The target is a metazoan PITH domain-containing protein.

Target sequence: MADGNHHHHHHGHGGCDHAHGDPGDLSLAYSLYQKIDLINVKCLNESEEDSGKNVFKPWEERLDTKMYVESDVDEELLFYIPFTGNVKLKGLVLFGGEGGQHPNELRLFKNRNPQGFDEVRGEPEQSIRVAHDETGEKEYPIKTSRFNSVSSLVIHIPGNYGDETTRVYYIGLRGDFSEAVRHEVTIATYEASPNPSDHKTSNYQPVNSGFVS

Starting minibinder: MRRRSFKDTPEYKLRRARRLIRKAPSGELTEEFLERLIKEYFDDEEGYEFRKALEEMIREARRR

Predicted starting complex, target first:
């Protein structure tokens, strides 16, 4: 007979520990787009005022190319993304522009409110190399140990795949909307100590040209 | 008092200047070009303060 279909713990809905089956359903349950304080989102170097807000939309609208942000005087974009509470970040989906306008890297900072790009020259809490993703479905894992108590997220896009400007259609953030949990920091991130200064970033290609720090 | 946008900041203006310098052909990167750039995109205090940075951007662009 029916052995617990929609409430079944067997398909991972039963409120039991379901370590497997966490893909599809849980992805929608972890969406943070409704927890973004959209009115106070900022995007530096956006070509049109407030267009940086256009990328924070429901998953179903991620492929809507009429809702986008494009950079103005160079390829860099800097998002300030406040939440309506505290979040634990787990994943990020990015859908970027065609060809060379697609971002190639995301540099993530937590709990800051930068007024310019100089304030994000230092080493980020996490840097993600971004593939040219034509489907907008690739999810990049966020180091939860470093982003376990986030009231605001900064995403710095320092470059793209070769165009003069960068375009972004969608930024999806996934995680839990809850208070910080100190035990997770102790267990998951113990091996990760992001305490180095910015001298590592100064050794890379962008740094050697003086456009960083 | 009106809030300043990023486009009103010296940082934005310098980034815009760098783009204009990089797009210009090397033969057009003259002292006249520099004077027009300063006059058009910077106020008097900024023009005085950032002139050396703009000269360096031009020298860098010529080396490419």
């Amino acid at each position: 007979m029916a052995d617990g279909n929609h409430h079944h713990h067997h398909h991972g809905h039963g409120g039991c520990d379901h370590a497997h089956g966490d893909p599809g359903d849980l992805s929608l349950a972890y969406s943070l787009y409704q927890k973004i304080d959209l009115i106070n989102v900022k995007c530096l170097n956006e070509s049109e005022e407030d267009s940086g807000k256009n990328v924070f939309k429901p998953w179903e609208e991620r492929l809507d190319t009429k809702m986008y942000v494009e950079s103005d005087v160079d390829e860099e974009l800097l998002f300030y993304i406040p939440f309506t509470g505290n979040v634990k970040l787990k994943g990020l989906v990015l859908f970027g522009g065609e060809g060379g306008q697609h971002p190639n890297e995301l540099r993530l900072f937590k709990n800051r409110n930068p007024q310019g790009f100089d304030e994000v020259r230092g080493e980020p809490e996490q840097s993600i190399r971004v593939a040219h993703d034509e489907t907008g479905e690739k999810e990049y894992p966020i180091k939860t140990s470093r982003f376990n108590s986030v009231s605001s997220l900064v995403i710095h896009i320092p470059g793209n795949y070769g165009d003069e400007t960068t375009r972004v259609y969608y930024i999806g953030l996934r995680g839990d909307f809850s208070e910080a949990v100190r035990h997770e920091v102790t267990i998951a991130t113990y091996e990760a100590s992001p305490n180095p200064s910015d001298h590592k970033t100064s050794n890379y290609q962008p740094v050697n040209s003086g456009f960083v720090s | 008092m009106r809030r300043r946008s990023f486009k009103d900041t010296p940082e934005y203006k310098l980034r815009r200047a760098r783009r204009l310098i990089r797009k210009a052909p090397s033969g057009e990167l003259t002292e006249e070009f520099l004077e027009r750039l300063i006059k058009e995109y910077f106020d008097d205090e900024e023009g005085y303060e950032f002139r050396k940075a703009l000269e360096e951007m031009i020298r860098e662009a010529r080396r490419r």

Every structure and every effect on binding here is computed, a prediction model's judgment of the interface rather than a measurement.

Step 1 makes Tyr12Asn, Arg16Asp and Lys23Asn in the binder's second helix, and predicted affinity falls sharply. In the parent, Tyr12 hydrogen-bonds to target Asp72, Tyr12 and Arg16 rest against target Val73, and Lys23 forms a salt bridge with target Glu164. The mutant cannot be placed reliably. Shorter side chains probably uncover the valine, while the added negative charge would suit this acidic patch poorly. The starting design remains the parent.

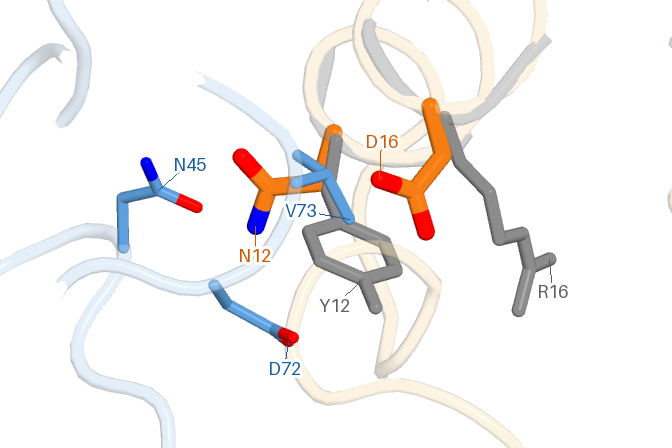
Tyr12Asn and Arg16Asp overlaid on the parent's pose near target Asn45, Asp72 and Val73, with old side chains gray, new ones orange and target residues blue. The close-ups each come from a single predicted structure, whose polar contacts are dashed; the text goes by what most predictions agree on, which may be fewer bonds.

Step 2 combines Phe6Tyr, Tyr12Phe and Lys23His, and scores far below the parent. Phe6, in the binder's first helix, normally sits against target Leu44, Asn45 and Phe117. The mutations add a hydroxyl at that largely greasy site, remove the one that bonds to target Asp72, and weaken the positive charge facing target Glu164. Any of these could contribute, and no dependable pose emerges to separate them. The set is dropped.

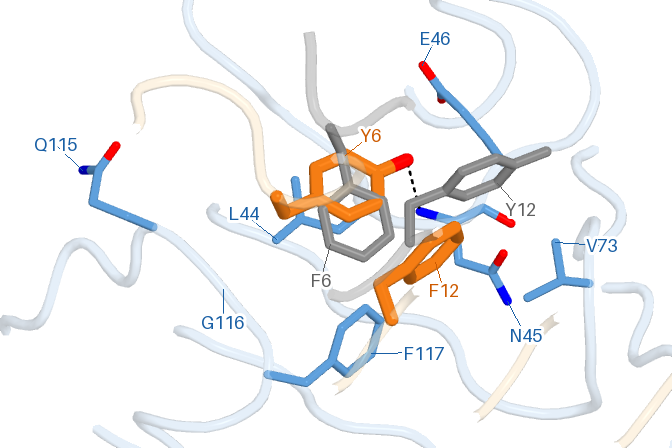
Phe6Tyr and Tyr12Phe with target Leu44, Asn45, Val73 and Phe117.

Step 3, Met1Ile, leaves predicted affinity about the same. Neither side chain makes a lasting target contact from the binder's N-terminal loop, so the parent is kept.

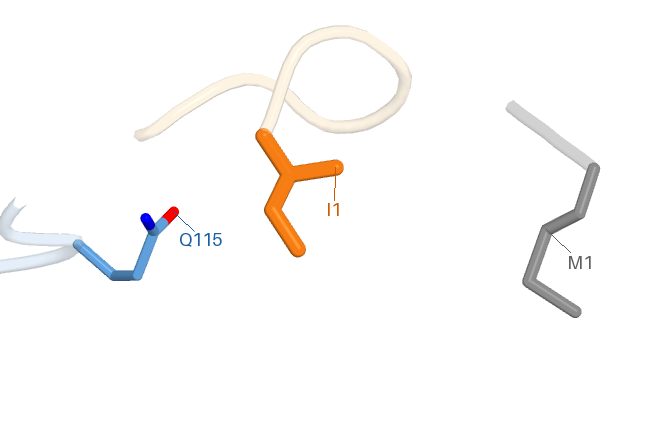
Met1Ile near target Gln115, with the parent overlaid on the new pose.

Step 4, Phe6Trp, is predicted to improve binding. Tryptophan meets the same target residues as phenylalanine: Leu44, Asn45 and Phe117. Its larger ring plausibly buries more of this nonpolar surface. Binder Lys7 also gains a hydrogen bond to the backbone of target Glu46. As the only mutation, Trp6 earns the credit, and this design becomes the parent.

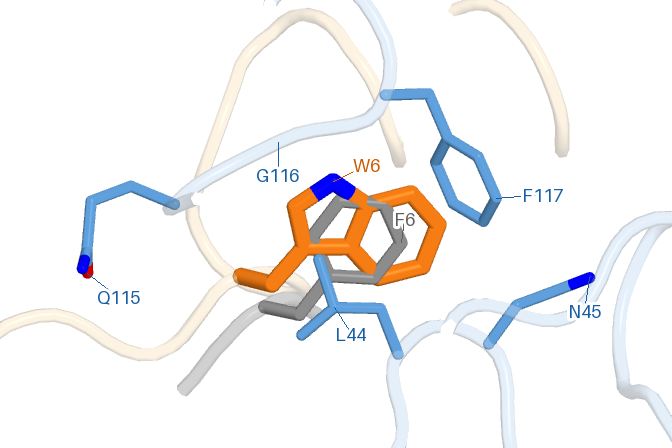
Phe6Trp with target Leu44, Asn45 and Phe117.

Step 5 introduces Tyr12His, Arg15His and Arg19His, and is expected to give a much weaker binder. The parent's Arg15 forms salt bridges with target Asp74 and Glu76 and leans on target Phe117. Binder Tyr12 and Arg19 cover target Val73, with Tyr12 also bonding to target Asp72. Histidine is shorter than arginine and mostly neutral, so it probably supplies neither the reach nor the charge. The variant has no reliable placement and is discarded.

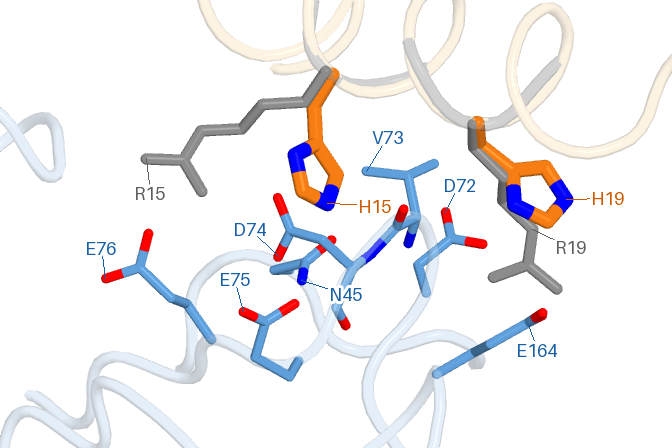
Arg15His and Arg19His overlaid on the parent's pose near target Val73, Asp74, Glu76 and Glu164.

In step 6, Trp6Arg, Lys7Thr, Glu11Met and Arg16Phe send predicted affinity far down. All four replace contact residues. Besides the packing of Trp6 and Arg16, the parent has Lys7 pairing with target Asp72, and Glu11 lying against target Gly116 and Phe117 while bonding to the latter's backbone. The new pose is uncertain, but putting a charge on the hydrophobic patch and removing those polar links are both plausible costs. None is kept.

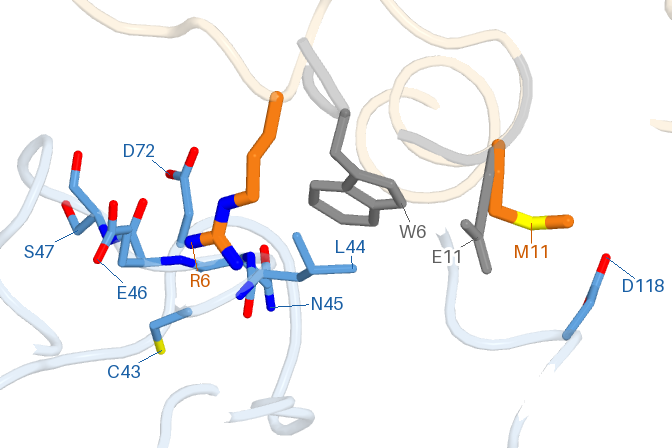
Trp6Arg and Glu11Met overlaid on the parent's pose near target Leu44, Asn45 and Asp118.

Step 7 combines Met1Ile, Arg3Ser, Tyr12Phe and Lys23His, and scores above the parent. Ser3 hydrogen-bonds to target Glu46, where Arg3 had no stable partner, while Ile1 still has none. Phe12 gives up the bond to target Asp72 but stays against target Val73, and His23 replaces the salt bridge to target Glu164 with a hydrogen bond.

The Ser3 bond may help, though the gain cannot be assigned to one mutation. Tyr12Phe and Lys23His also appear in step 2, which casts suspicion on Phe6Tyr there, although the backgrounds differ. All four mutations carry forward.

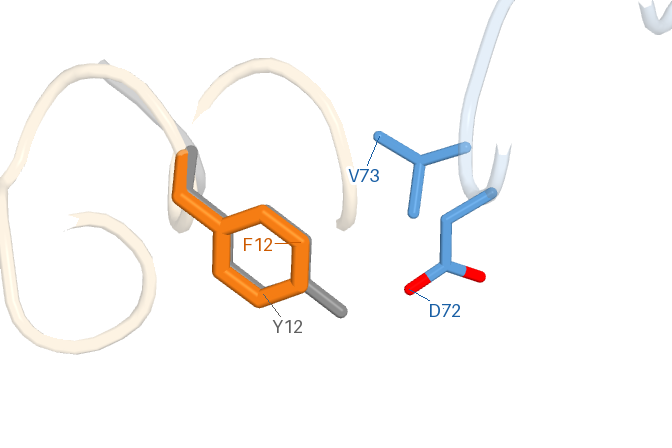
Tyr12Phe with target Asp72 and Val73.

Step 8, with Arg2Gly, Arg15Ala, Arg16Met and Arg19Ile, is predicted to impair binding severely. Arg2 only grazes target Lys42, but Arg15 holds the salt bridges to target Asp74 and Glu76. Arg16 and Arg19 contact target Val73, and Arg19 also bonds to the backbone of target Asp72. No convincing complex is modelled, which suggests that hydrophobic side chains alone cannot serve a valine surrounded by acids. The parent stays.

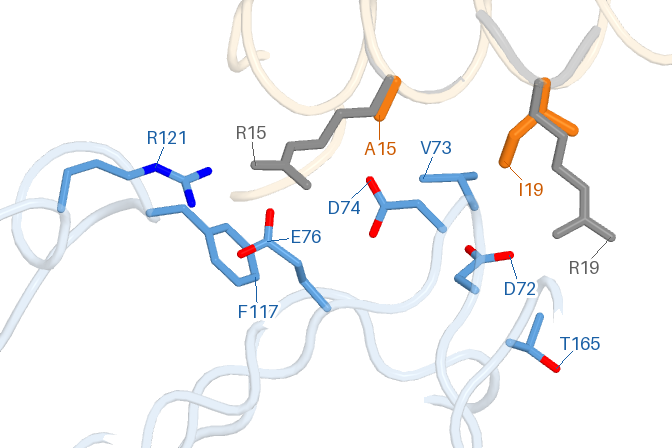
Arg15Ala and Arg19Ile overlaid on the parent's pose near target Asp72, Val73, Asp74 and Glu76.

Step 9 makes Arg2Ser, Glu31Asp and Glu49Arg in the binder, and scores level with the parent. Position 2 trades a faint contact with target Lys42 for one with target Leu44, and Ser3 gains a bond to the backbone of target Cys43. The other two positions, in the third and fourth helices, have no steady partner on the target. An extra hydrogen bond evidently need not raise predicted affinity, and the mutations are not adopted.

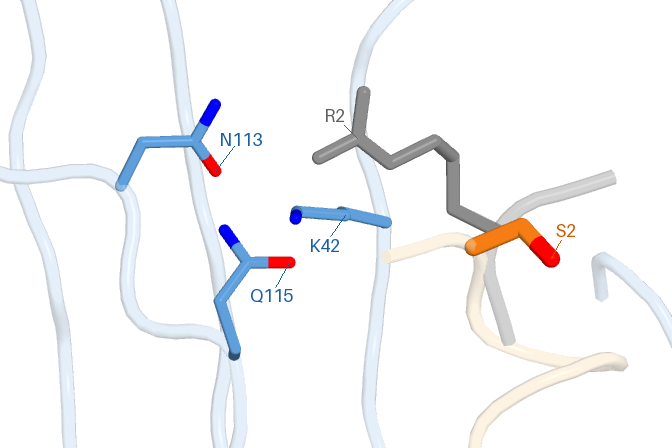
Arg2Ser with target Lys42, Asn113 and Gln115.

With Phe12Trp, Arg15Val and Arg19His in step 10, predicted affinity drops steeply. Valine cannot reproduce Arg15's salt bridges, histidine may fall short of the backbone of target Asp72, and tryptophan may crowd target Val73 where phenylalanine fits. Without a trustworthy pose these remain guesses, and the parent is unchanged.

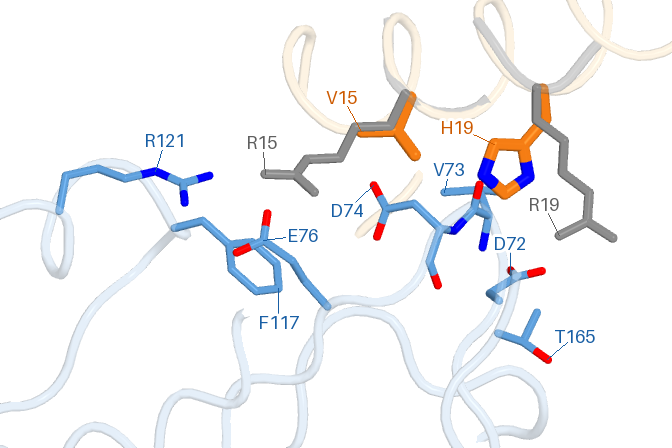
Arg19His and Arg15Val overlaid on the parent's pose near target Asp72, Val73, Asp74 and Glu76.

Step 11 tries Arg2Leu, Arg4Lys and Arg16Tyr, and the result is expected to be a far weaker binder. Positions 2 and 4 lose marginal contacts with target Lys42 and Glu49, respectively. Tyr16 still meets target Val73, and binder Glu11 even gains a bond to the backbone of target Asp118. These contacts do not explain so large a fall. The variant is set aside.

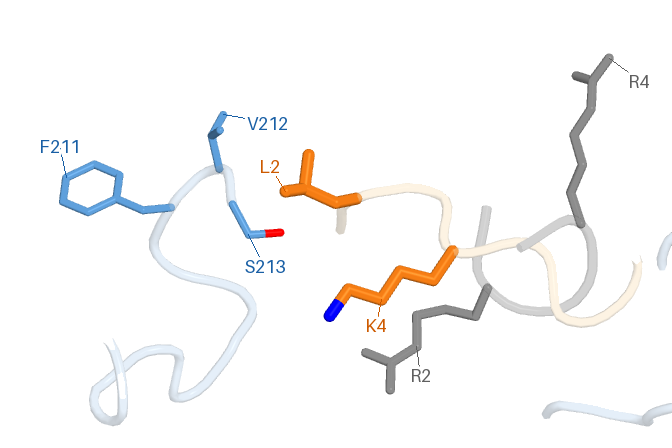
Arg2Leu and Arg4Lys near target Phe211, Val212 and Ser213, with the parent overlaid on the new pose.

Step 12 brings Lys7Val, Glu11Asn, Phe12Arg and Arg15Phe, and scores far below the parent. It removes the side chains that pair with target Asp72, Asp74 and Glu76, shortens the one bonding to the backbone of target Phe117, and takes the ring off target Val73. The binder finds no settled position, so an arginine at 12 apparently cannot make up for those losses. Nothing carries forward.

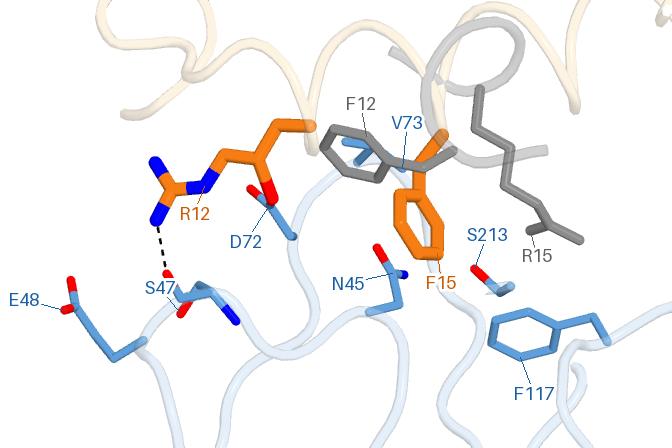
Arg15Phe and Phe12Arg with target Asn45, Asp72, Val73 and Phe117.

In step 13, Ile1Leu, Arg4Asp and Lys7Gln are predicted to impair binding greatly. Leu1 picks up a contact with target Gln115, but Gln7 keeps neither lysine's salt bridge to target Asp72 nor its bond to the backbone of target Glu46. Asp4 loses a light contact with target Glu49 and may be repelled by it. The first helix probably needs positive charge here, and the parent is retained.

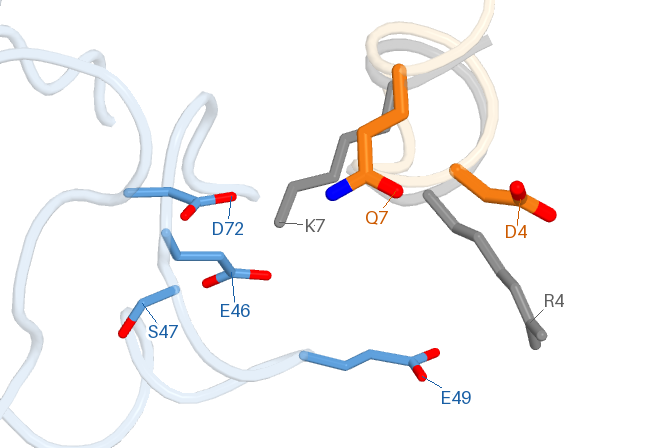
Lys7Gln and Arg4Asp with target Glu46, Ser47, Glu49 and Asp72.

Step 14 makes Arg2Ser, Ser5Glu and Glu55Arg, and predicted affinity rises. Ser2 brushes target Leu44 as well as Lys42, while positions 5 and 55 have no steady target contact before or after. Elsewhere, binder Ser3 and Glu11 gain bonds to the backbones of target Cys43 and Asp118, and Arg4 now forms a salt bridge with target Glu49.

Arg2Ser and the Cys43 bond also occur in step 9 without benefit. An indirect effect of Glu5 or Arg55 is therefore possible, but their contacts do not explain the gain. This design becomes the parent.

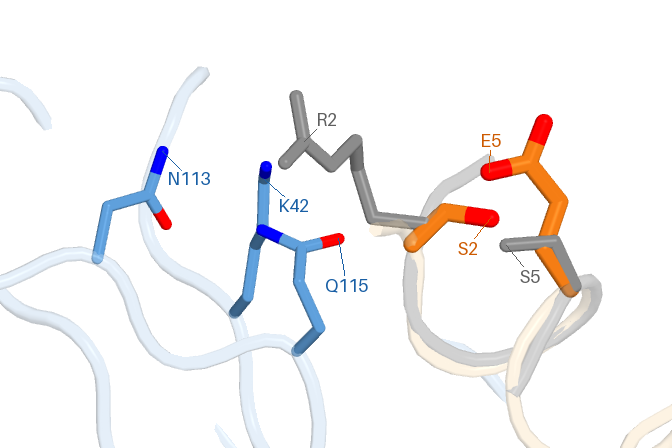
Arg2Ser and Ser5Glu with target Lys42, Asn113 and Gln115.

Step 15, with Arg4Tyr, Trp6Gln, Lys7Phe and Phe12Arg, is expected to bind much more weakly. Aromatic rings replace the charges that pair with target Glu49 and Asp72, while polar side chains replace the rings on target Leu44, Phe117 and Val73. That likely mismatches both kinds of site. No reliable pose results, and the parent stands.

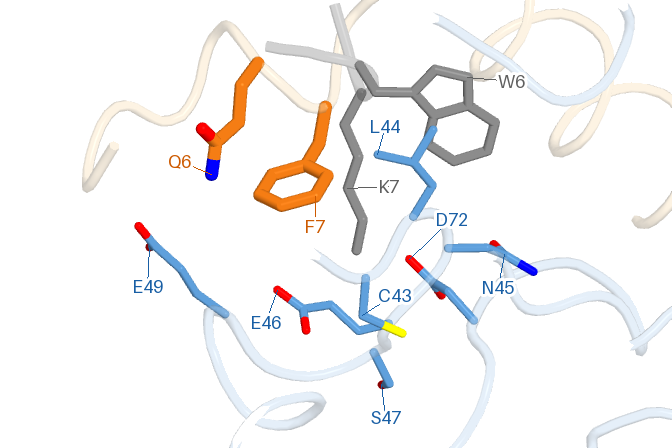
Lys7Phe and Trp6Gln overlaid on the parent's pose near target Leu44, Asn45, Glu46 and Asp72.

Step 16, Leu20Ile, makes no appreciable difference to predicted affinity. Although it lies in the binder's second helix, position 20 makes no consistent target contact with either side chain. Leucine stays.

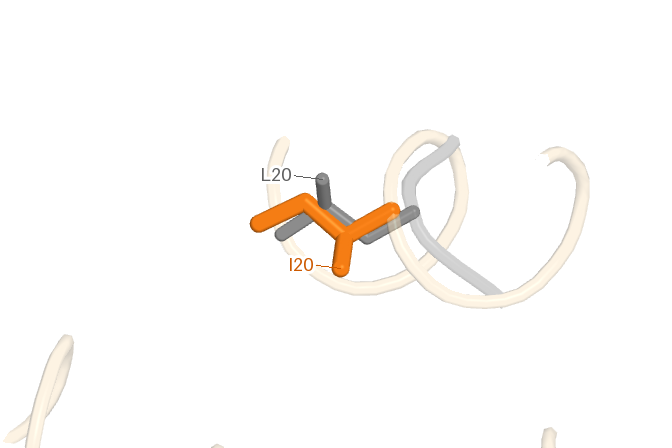
Leu20Ile, with no target residue close enough to be drawn.

Step 17 combines Arg4Tyr, Trp6Gln, Glu11Gln and Arg15Asn, and scores far below the parent. It removes the arginines that pair with target Glu49, Asp74 and Glu76, along with the ring on target Leu44 and Phe117. Gln11 might ease the repulsion between binder Glu11 and target Asp118, but any benefit is hidden among the other mutations. The complex cannot be modelled with confidence, and the variant is dropped.

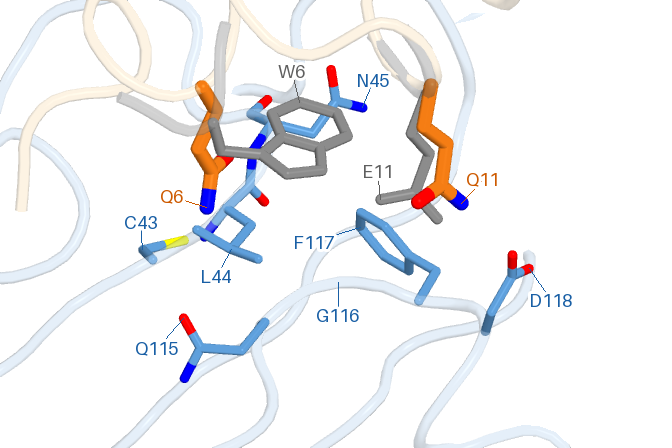
Glu11Gln and Trp6Gln overlaid on the parent's pose near target Leu44, Gly116, Phe117 and Asp118.

The best design overall comes from step 14. It carries Met1Ile, Arg2Ser, Arg3Ser, Ser5Glu, Phe6Trp, Tyr12Phe, Lys23His and Glu55Arg, has a confidently modelled interface, and is expected to be a much stronger binder than the start.

Final sequence: ISSREWKDTPEFKLRRARRLIRHAPSGELTEEFLERLIKEYFDDEEGYEFRKALREMIREARRR

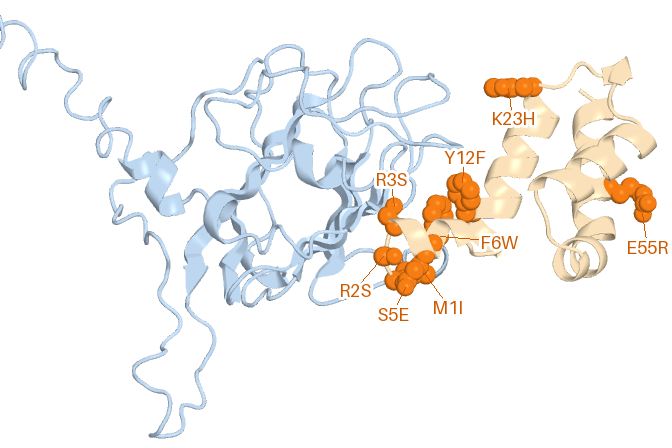
The whole final complex, with the target pale blue, the binder pale orange and side chains that differ from the start shown as orange spheres.

Against this target, the predictions favor aromatic side chains on two hydrophobic spots, flanked by long, positively charged ones. Tryptophan at binder position 6, on target Leu44, Asn45 and Phe117, is the only gain traced to a single mutation. Position 12 can cover target Val73 with phenylalanine or tyrosine, helped by Arg16 and Arg19. Binder Arg15 pairs with target Asp74 and Glu76, Lys7 with target Asp72, and Arg4 with target Glu49. Hydrogen bonds complete the modelled interface: Ser3 to target Cys43 and Glu46, Glu11 to the target backbone at Phe117 and Asp118, and His23 to target Glu164.

The predictions disfavor nonaromatic polar residues at 6 or 12, acids at 4 or 16, and replacing Lys7, Arg15, Arg16 or Arg19. Every such variant scores far below its parent, though each carries several mutations, so the individual costs are unknown. Conservative swaps at positions with no steady contact, such as Leu20Ile, are expected to change little.